# Mutating a helical minibinder against a Bacteroidales amidohydrolase

The starting design is a 63-residue minibinder that lays two helices across an amidohydrolase from Bacteroidales. All structures here are computed, and every effect on binding is estimated from those models rather than measured.

Target sequence: MQTHSFDSIRHQLHRQPELSGKERETARFIETSLRPFHPTKIIRSIGGHGLLAEYFFSEEGPTLLFRADMDAVAIDESKDNISYRSVRTGISHKCGHDGHTTILLRLAQMLSEKPMRQGRVLLLFQPAEETGCGSSAILADLVLPQYHIQYVFALHNIPGFSASAVLCKPGSFTCSVISAAITLSGKTAHAAEPLKGINPVNATFRIVETLTGWNQYDIEKEDYFLATLVEIHIGEEAYGVAAGTGVIRVTLRAKNDRLLRLHMQKLEKLIEIETAATPGLNSAITWLESFSANVNDPQAVQHIKKAAETNKLPYLEMNVPFSWGEDFGLFTQEYKGAMFGLGAGENCPPLHSPQYDFPDELIESGAGMFYSIAQEILNTK

Starting binder sequence: SQAEIERELAERMLERLEEFMRGNRDNRRRLAKVARRYLERYRFFDPEFFRELERELRRIMRR

Here is the predicted structure of the unmutated complex.
């Protein structure tokens, strides 16, 4: 076991972070790090800067996929006291994707040293999770469908839970999330002559009031839905000019994709109604940053639960999904699979905080979990 | 925008599907099935674009 060697790999990734869509050197470092572990083959440039490493054991048996994201975030780390802090100004690994990547590299080593009896394991190093574009870009390359993938697995480090505790549930694991920019285009007018213009202000407020009236704040309920206003912008700083444009920016979330789509349809209809109620007003909606709900297959969850027992890790069954978006959810819409949380420490700073740092001890427990899942599925008849 | 990225990805996916079809692959029916599921994402968001993609998928599958 070379846990300290993998600590150094994580620290190198942490020192050289790259944003979504720009992970070129991260990908090169991952490929170089994989070579001593002898993957059967590596597919480069999947979904942009992604990598797919294959471990082939036999034609018999299923194919499993384990995924790690690889992108960093635009968060400054110049004040952090760690010796491996980012050298890339304004960019750092504050969601633990350096840790996820390193877990998969440790798994690669374990698969090389102790091969499975049958089947195939795919290691997916995925770009652009933070923007919600990475999983769709991977699928659009049509590489994964050429394998008969039985299960897909991923994990996420989770602050606020004891180190290496495994958090999971069947069904909804993370929420369906999408953002919208709603533009309302009218005409400016002299402030003394507002009826000669087309002011979007009343349509804006009626849309906002109705939309937020749909909120169901209780995530324990199946009809949980949350519209969070990010920005309302109407007009300009000019007191002689009645406003002619408006923008509403909002993030929507629900426990599943179907419920979110129903609210998206309601929002489009609401926009049509309120736009028509102001003669001459035009409107448009731009949908952004889509994250499909992560839906955990119950059998995949049983494999996770058994792996936690094998690794002697606490298993904490969740009552409700996490409310945030995770683009691994799209893979669970296309394949059977599951995601689980891996506790990062009860007193650990939150994700995306400038003080967050992935705990190195999670590398071994995360890789052990994935290896045990593979072993249970591939080393039985 | 997300919509522009997703349109580009959908177009690239159909180009990749056409390339794989030329390869006389045993996976053509399964790949087409996956491509159809992916394209369904656009039915709600952009029905005009979805119809365009669906026509192109049918063209590729007929060759």

The binder's first helix follows the target from Cys133 to Gln146, with binder residues Met13, Leu17 and Phe20 gathered around target Leu142. On the second helix, Leu31 and Val34 meet target Pro145, Arg30 hydrogen-bonds to the nearby target backbone, and Arg37 pairs with target Glu334. Farther along, binder Phe44 and Phe45 cover a patch around target Met264. This design is the current lead until a variant improves on it.

## The Leu142–His148 stretch and the Met264 patch

The first design carries Phe20→Tyr, adding a hydroxyl to a ring that rests on target Leu142 and Gln146. Predicted binding is essentially unchanged, and the lead keeps Phe20. The tyrosine stays on Leu142 but leaves Gln146, while binder Gln2 loses its packing against target Leu288. Neither lost contact appears to matter much.

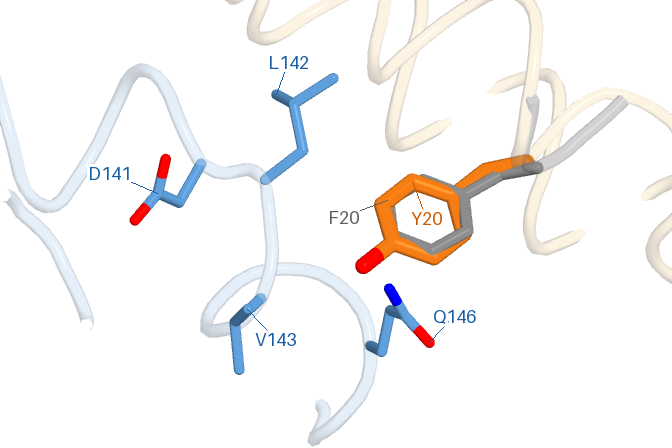
Phe20→Tyr beside target Leu142 and Gln146, with the old side chain in gray, the new one in orange and target residues in blue. These views use one predicted model apiece and draw its polar contacts as dashes; the discussion ignores those that don't recur across predictions.

Met13→Ala + Arg30→Asn changes both helices. Met13 lies against target Ala140 and Leu142, while Arg30 hydrogen-bonds to target His148 and the backbone of Pro145 and Tyr147. The result is a large predicted loss, and the pair is dropped. The binder cannot be placed reliably, so its new contacts are unknown. Both replacements may be too short to reach their partners, but their effects cannot be separated.

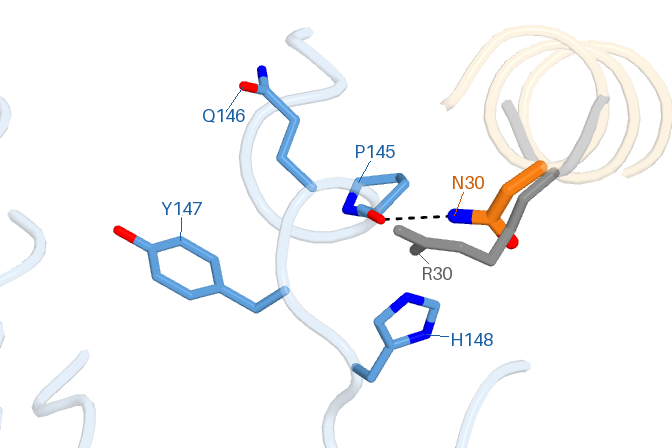
Arg30→Asn with target Pro145, Gln146, Tyr147 and His148.

Phe44→Trp enlarges a ring that sits on target Met264 and Gln265. The mutation is predicted to be tolerated, with no real gain, so Phe44 stays. The tryptophan keeps Gln265 and trades Met264 for target Arg261, which suggests that this patch can accommodate either aromatic group.

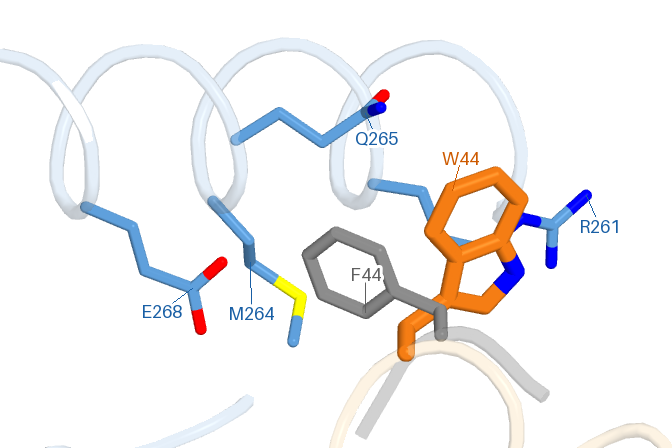
Phe44→Trp with target Arg261, Met264, Gln265 and Glu268.

## Around Pro145 and Leu142

Val34→Phe replaces a small, branched side chain that touches target Pro145. Predicted binding is greatly improved, and this design becomes the current lead. The ring keeps Pro145 and also reaches target Leu139, Leu142 and Glu334. One turn along the binder helix, Tyr38 gains packing against target Leu139 and Ala140 and a hydrogen bond to the Ser136 backbone. Phenylalanine probably fills a largely hydrophobic hollow that valine leaves open, outweighing the loss of a salt bridge between binder Arg12 and target Asp141.

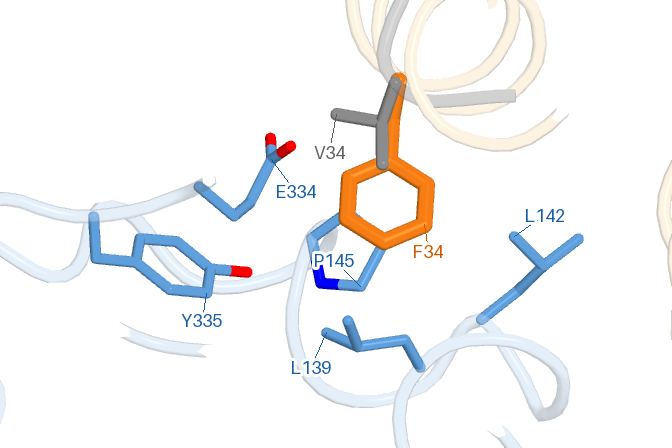
Val34→Phe among target Leu139, Leu142, Pro145 and Glu334.

Arg30→Pro + Phe34→Leu exchanges that ring along with the arginine, which now bonds to target His148 and the backbone of Pro145 and Gln146. This design is predicted to bind far worse and is set aside. No dependable bound arrangement emerges. Proline cannot supply arginine's hydrogen bonds and tends to disturb helices, while leucine may fill the hollow less fully; either could contribute.

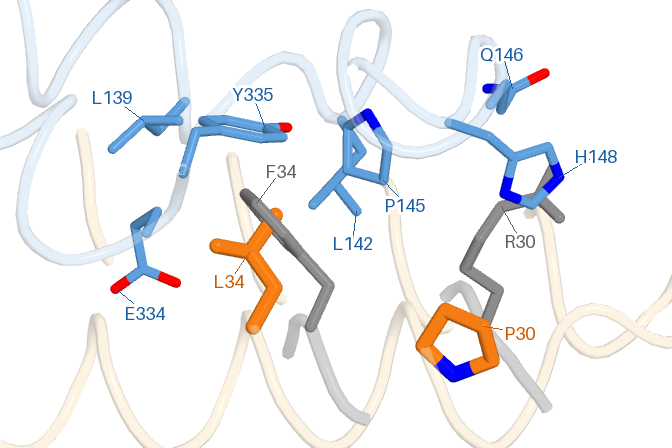
Arg30→Pro + Phe34→Leu with target Leu139, Leu142, Pro145, His148 and Glu334.

In Met13→Asn + Asn27→Lys, the methionine on target Ala140 and Leu142 changes together with a binder loop residue that only grazes target Gln146. The pair is predicted to destabilize the complex severely, so neither mutation is kept. The model is too uncertain to show contacts. A polar amide facing a nonpolar surface is a plausible cause, although the lysine cannot be excluded.

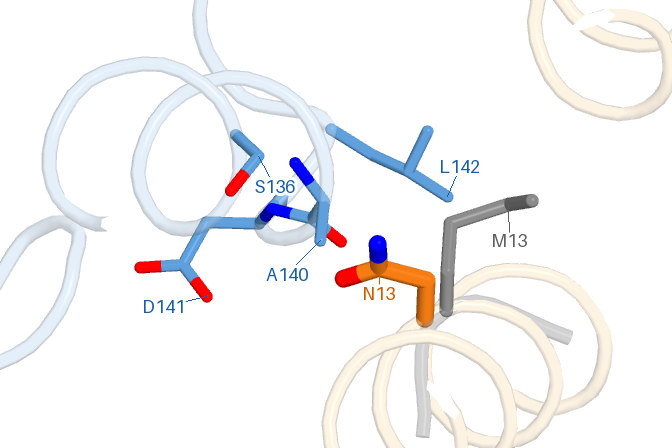
Met13→Asn, overlaid on the current lead's pose, near target Ala140 and Leu142.

Phe20→Leu + Phe34→Val swaps two rings for aliphatic side chains, the first from target Leu142 and Gln146, the second from the hollow beside Pro145. Predicted binding is reduced, and the lead stands. Leu20 touches only Leu142 and Val34 only Pro145, while binder Leu9 and Arg16 lose their packing on target Ala140 and Asp141, respectively. Given the earlier comparison of valine and phenylalanine, position 34 is the likely cause.

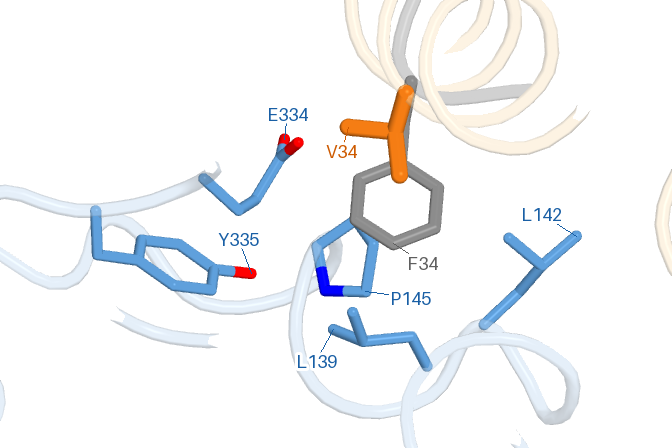
Phe34→Val with target Leu139, Leu142, Pro145 and Glu334.

The next design makes Phe20→Leu alone, again replacing the ring on target Leu142 and Gln146. It brings a predicted gain and becomes the current lead, carrying Leu20 and Phe34. This points to Val34 as the problem in the preceding pair. Leucine keeps Leu142 and gives up Gln146, but tyrosine does the same without benefit, so the contacts alone do not explain the gain. An aliphatic shape may simply fit better.

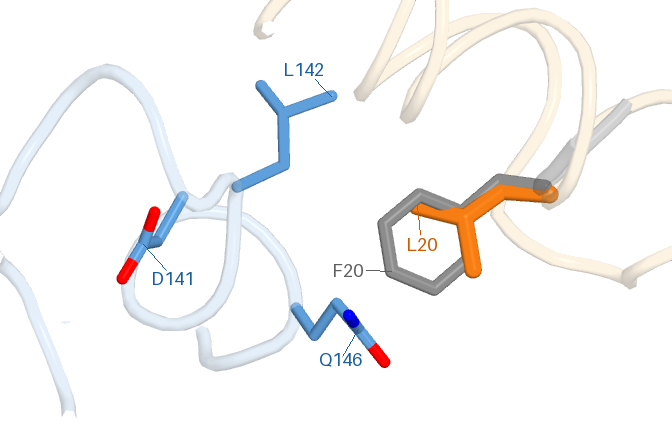
Phe20→Leu beside target Asp141, Leu142 and Gln146.

Phe34→Ile puts another hydrophobic residue where the ring spans target Leu139, Leu142, Pro145 and Glu334. The mutation is predicted to be highly damaging, and Phe34 remains. Like valine, isoleucine reaches only Pro145. Binder Tyr38 also loses its hydrogen bond to target Ser136, and binder Phe45 leaves target Met264. New contacts from binder Ile5 and Arg16 evidently do not compensate. The hollow seems to require reach as well as hydrophobicity.

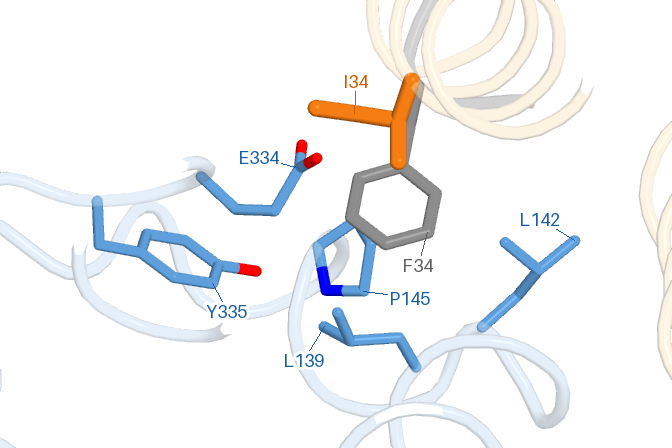
Phe34→Ile among target Leu139, Leu142, Pro145 and Glu334.

Arg30→Ala + Phe34→Glu alters both the arginine bonded to the target's Pro145–His148 segment and the ring in the neighboring hollow. Predicted binding is sharply reduced, leaving the lead as it is. Ala30 makes no lasting contact and Glu34 touches only Pro145, although binder Gln2 and Arg16 gain hydrogen bonds to the target backbone. Both mutations may cost something: one removes hydrogen bonds, and the other puts a negative charge near target leucines and Glu334.

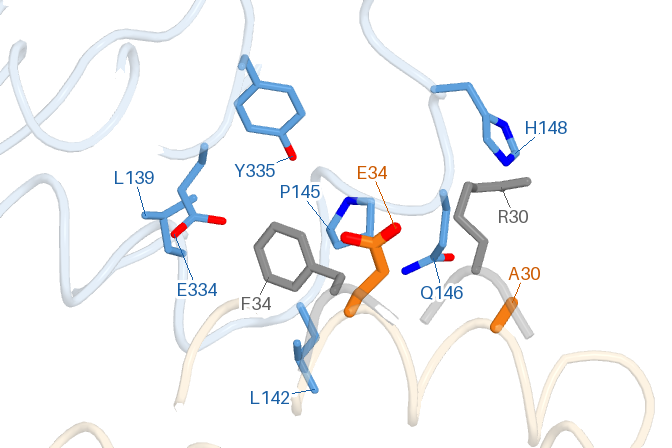
Arg30→Ala + Phe34→Glu with target Leu139, Leu142, Pro145, His148 and Glu334.

## Along the helices, toward Glu334 and Ser136

Arg29→Glu reverses the charge of a binder residue with no consistent partner on the target. Predicted binding is about the same, and Arg29 is retained. The glutamate finds no partner either, which probably explains why its charge matters so little.

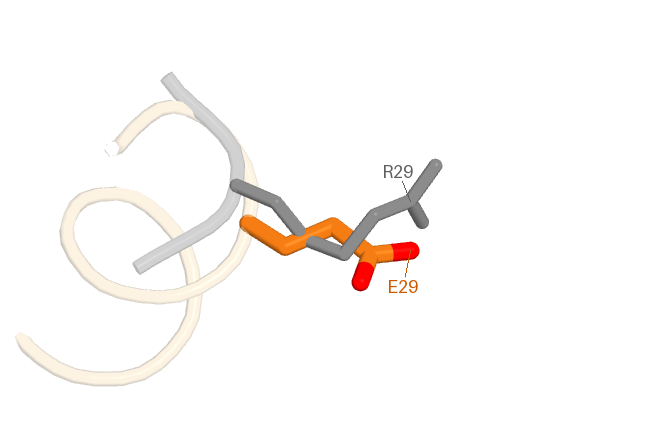
Arg29→Glu, with no target residue near enough to be shown.

Met13→Arg + Arg37→Tyr replaces the methionine on target Ala140 and Leu142 and the arginine paired with target Glu334. A large predicted loss follows, and both mutations are discarded. Where the binder would sit is unclear. Arg13 would bring charge to a nonpolar surface, and Tyr37 cannot form a salt bridge, so either might be responsible.

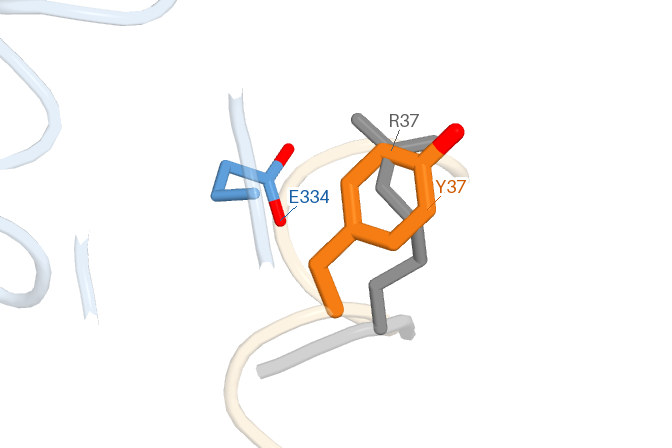
Arg37→Tyr, overlaid on the current lead's pose, beside target Glu334.

Glu6→Tyr + Ala32→Gly changes a glutamate that hydrogen-bonds to target Ser136 and an alanine with no persistent target contact. Together they are predicted to be advantageous, and both enter the current lead. Tyr6 only brushes target Ser136 and Ser290, and Gly32 stays out of contact. Elsewhere, binder Gln2 gains packing against target Glu289, and binder Phe44 against target Trp287. A subtle shift in seating is possible, but the contacts offer no clear explanation, and neither mutation can be credited alone.

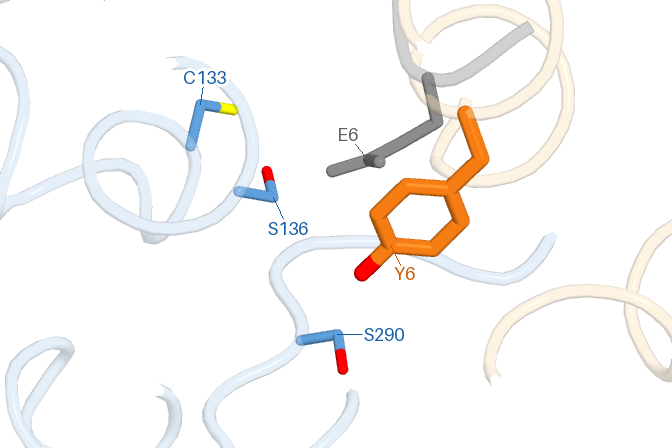
Glu6→Tyr near target Cys133, Ser136 and Ser290.

Met13→Ile + Arg41→Glu changes the methionine on target Ala140 and Leu142, plus an arginine that lies against target Leu330 and forms a salt bridge with Glu334. The design is predicted to bind much worse and is not carried forward. Ile13 keeps Ala140 but misses Leu142, while Glu41 pairs with target Arg261 in place of the arginine's partners. Isoleucine's shorter reach, the lost bridge to Glu334, or both could account for the drop.

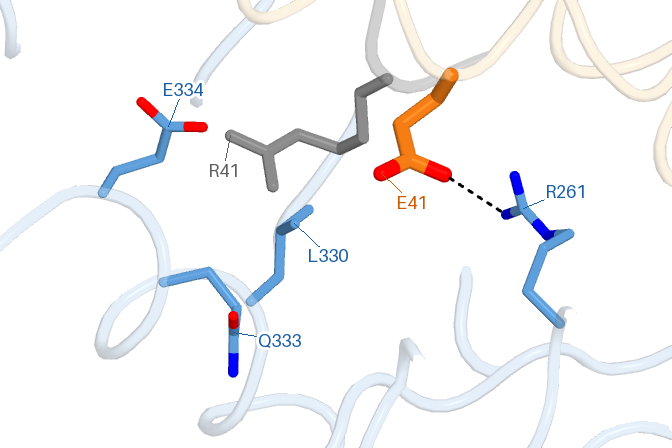
Arg41→Glu with target Arg261, Leu330, Gln333 and Glu334.

## The whole interface

The best design of the series is Glu6→Tyr + Phe20→Leu + Ala32→Gly + Val34→Phe, which is predicted to bind far better than the starting design.

Final binder sequence: SQAEIYRELAERMLERLEELMRGNRDNRRRLGKFARRYLERYRFFDPEFFRELERELRRIMRR

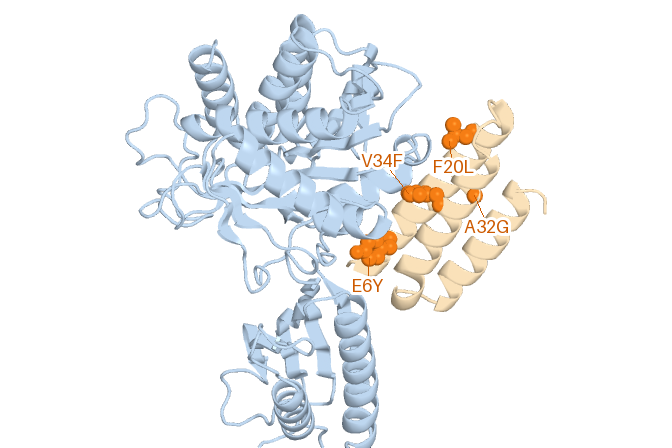
The final complex, with the target in pale blue, the binder in pale orange and the side chains that differ from the start as orange spheres.

The predictions most clearly favor hydrophobic coverage of target Leu139, Leu142 and Pro145. At binder position 34, that means phenylalanine, which reaches across a hollow where valine and isoleucine fall short. At position 20, leucine is preferred to phenylalanine. Position 44 accepts either phenylalanine or tryptophan, and position 29 accepts either charge. Tyr6 and Gly32 are favored as a pair, for uncertain reasons.

Around that center, the models favor keeping the binder's long, nonpolar Met13 on target Ala140 and Leu142, its Arg30 bonded to the target backbone and His148, and its Arg37 and Arg41 paired with target Glu334. The evidence here is less direct, because these residues change only in double mutants, though each such design shows a large predicted loss. The predictions argue against shortening position 13 or making it polar, giving up those arginines, or putting a smaller or charged side chain at position 34.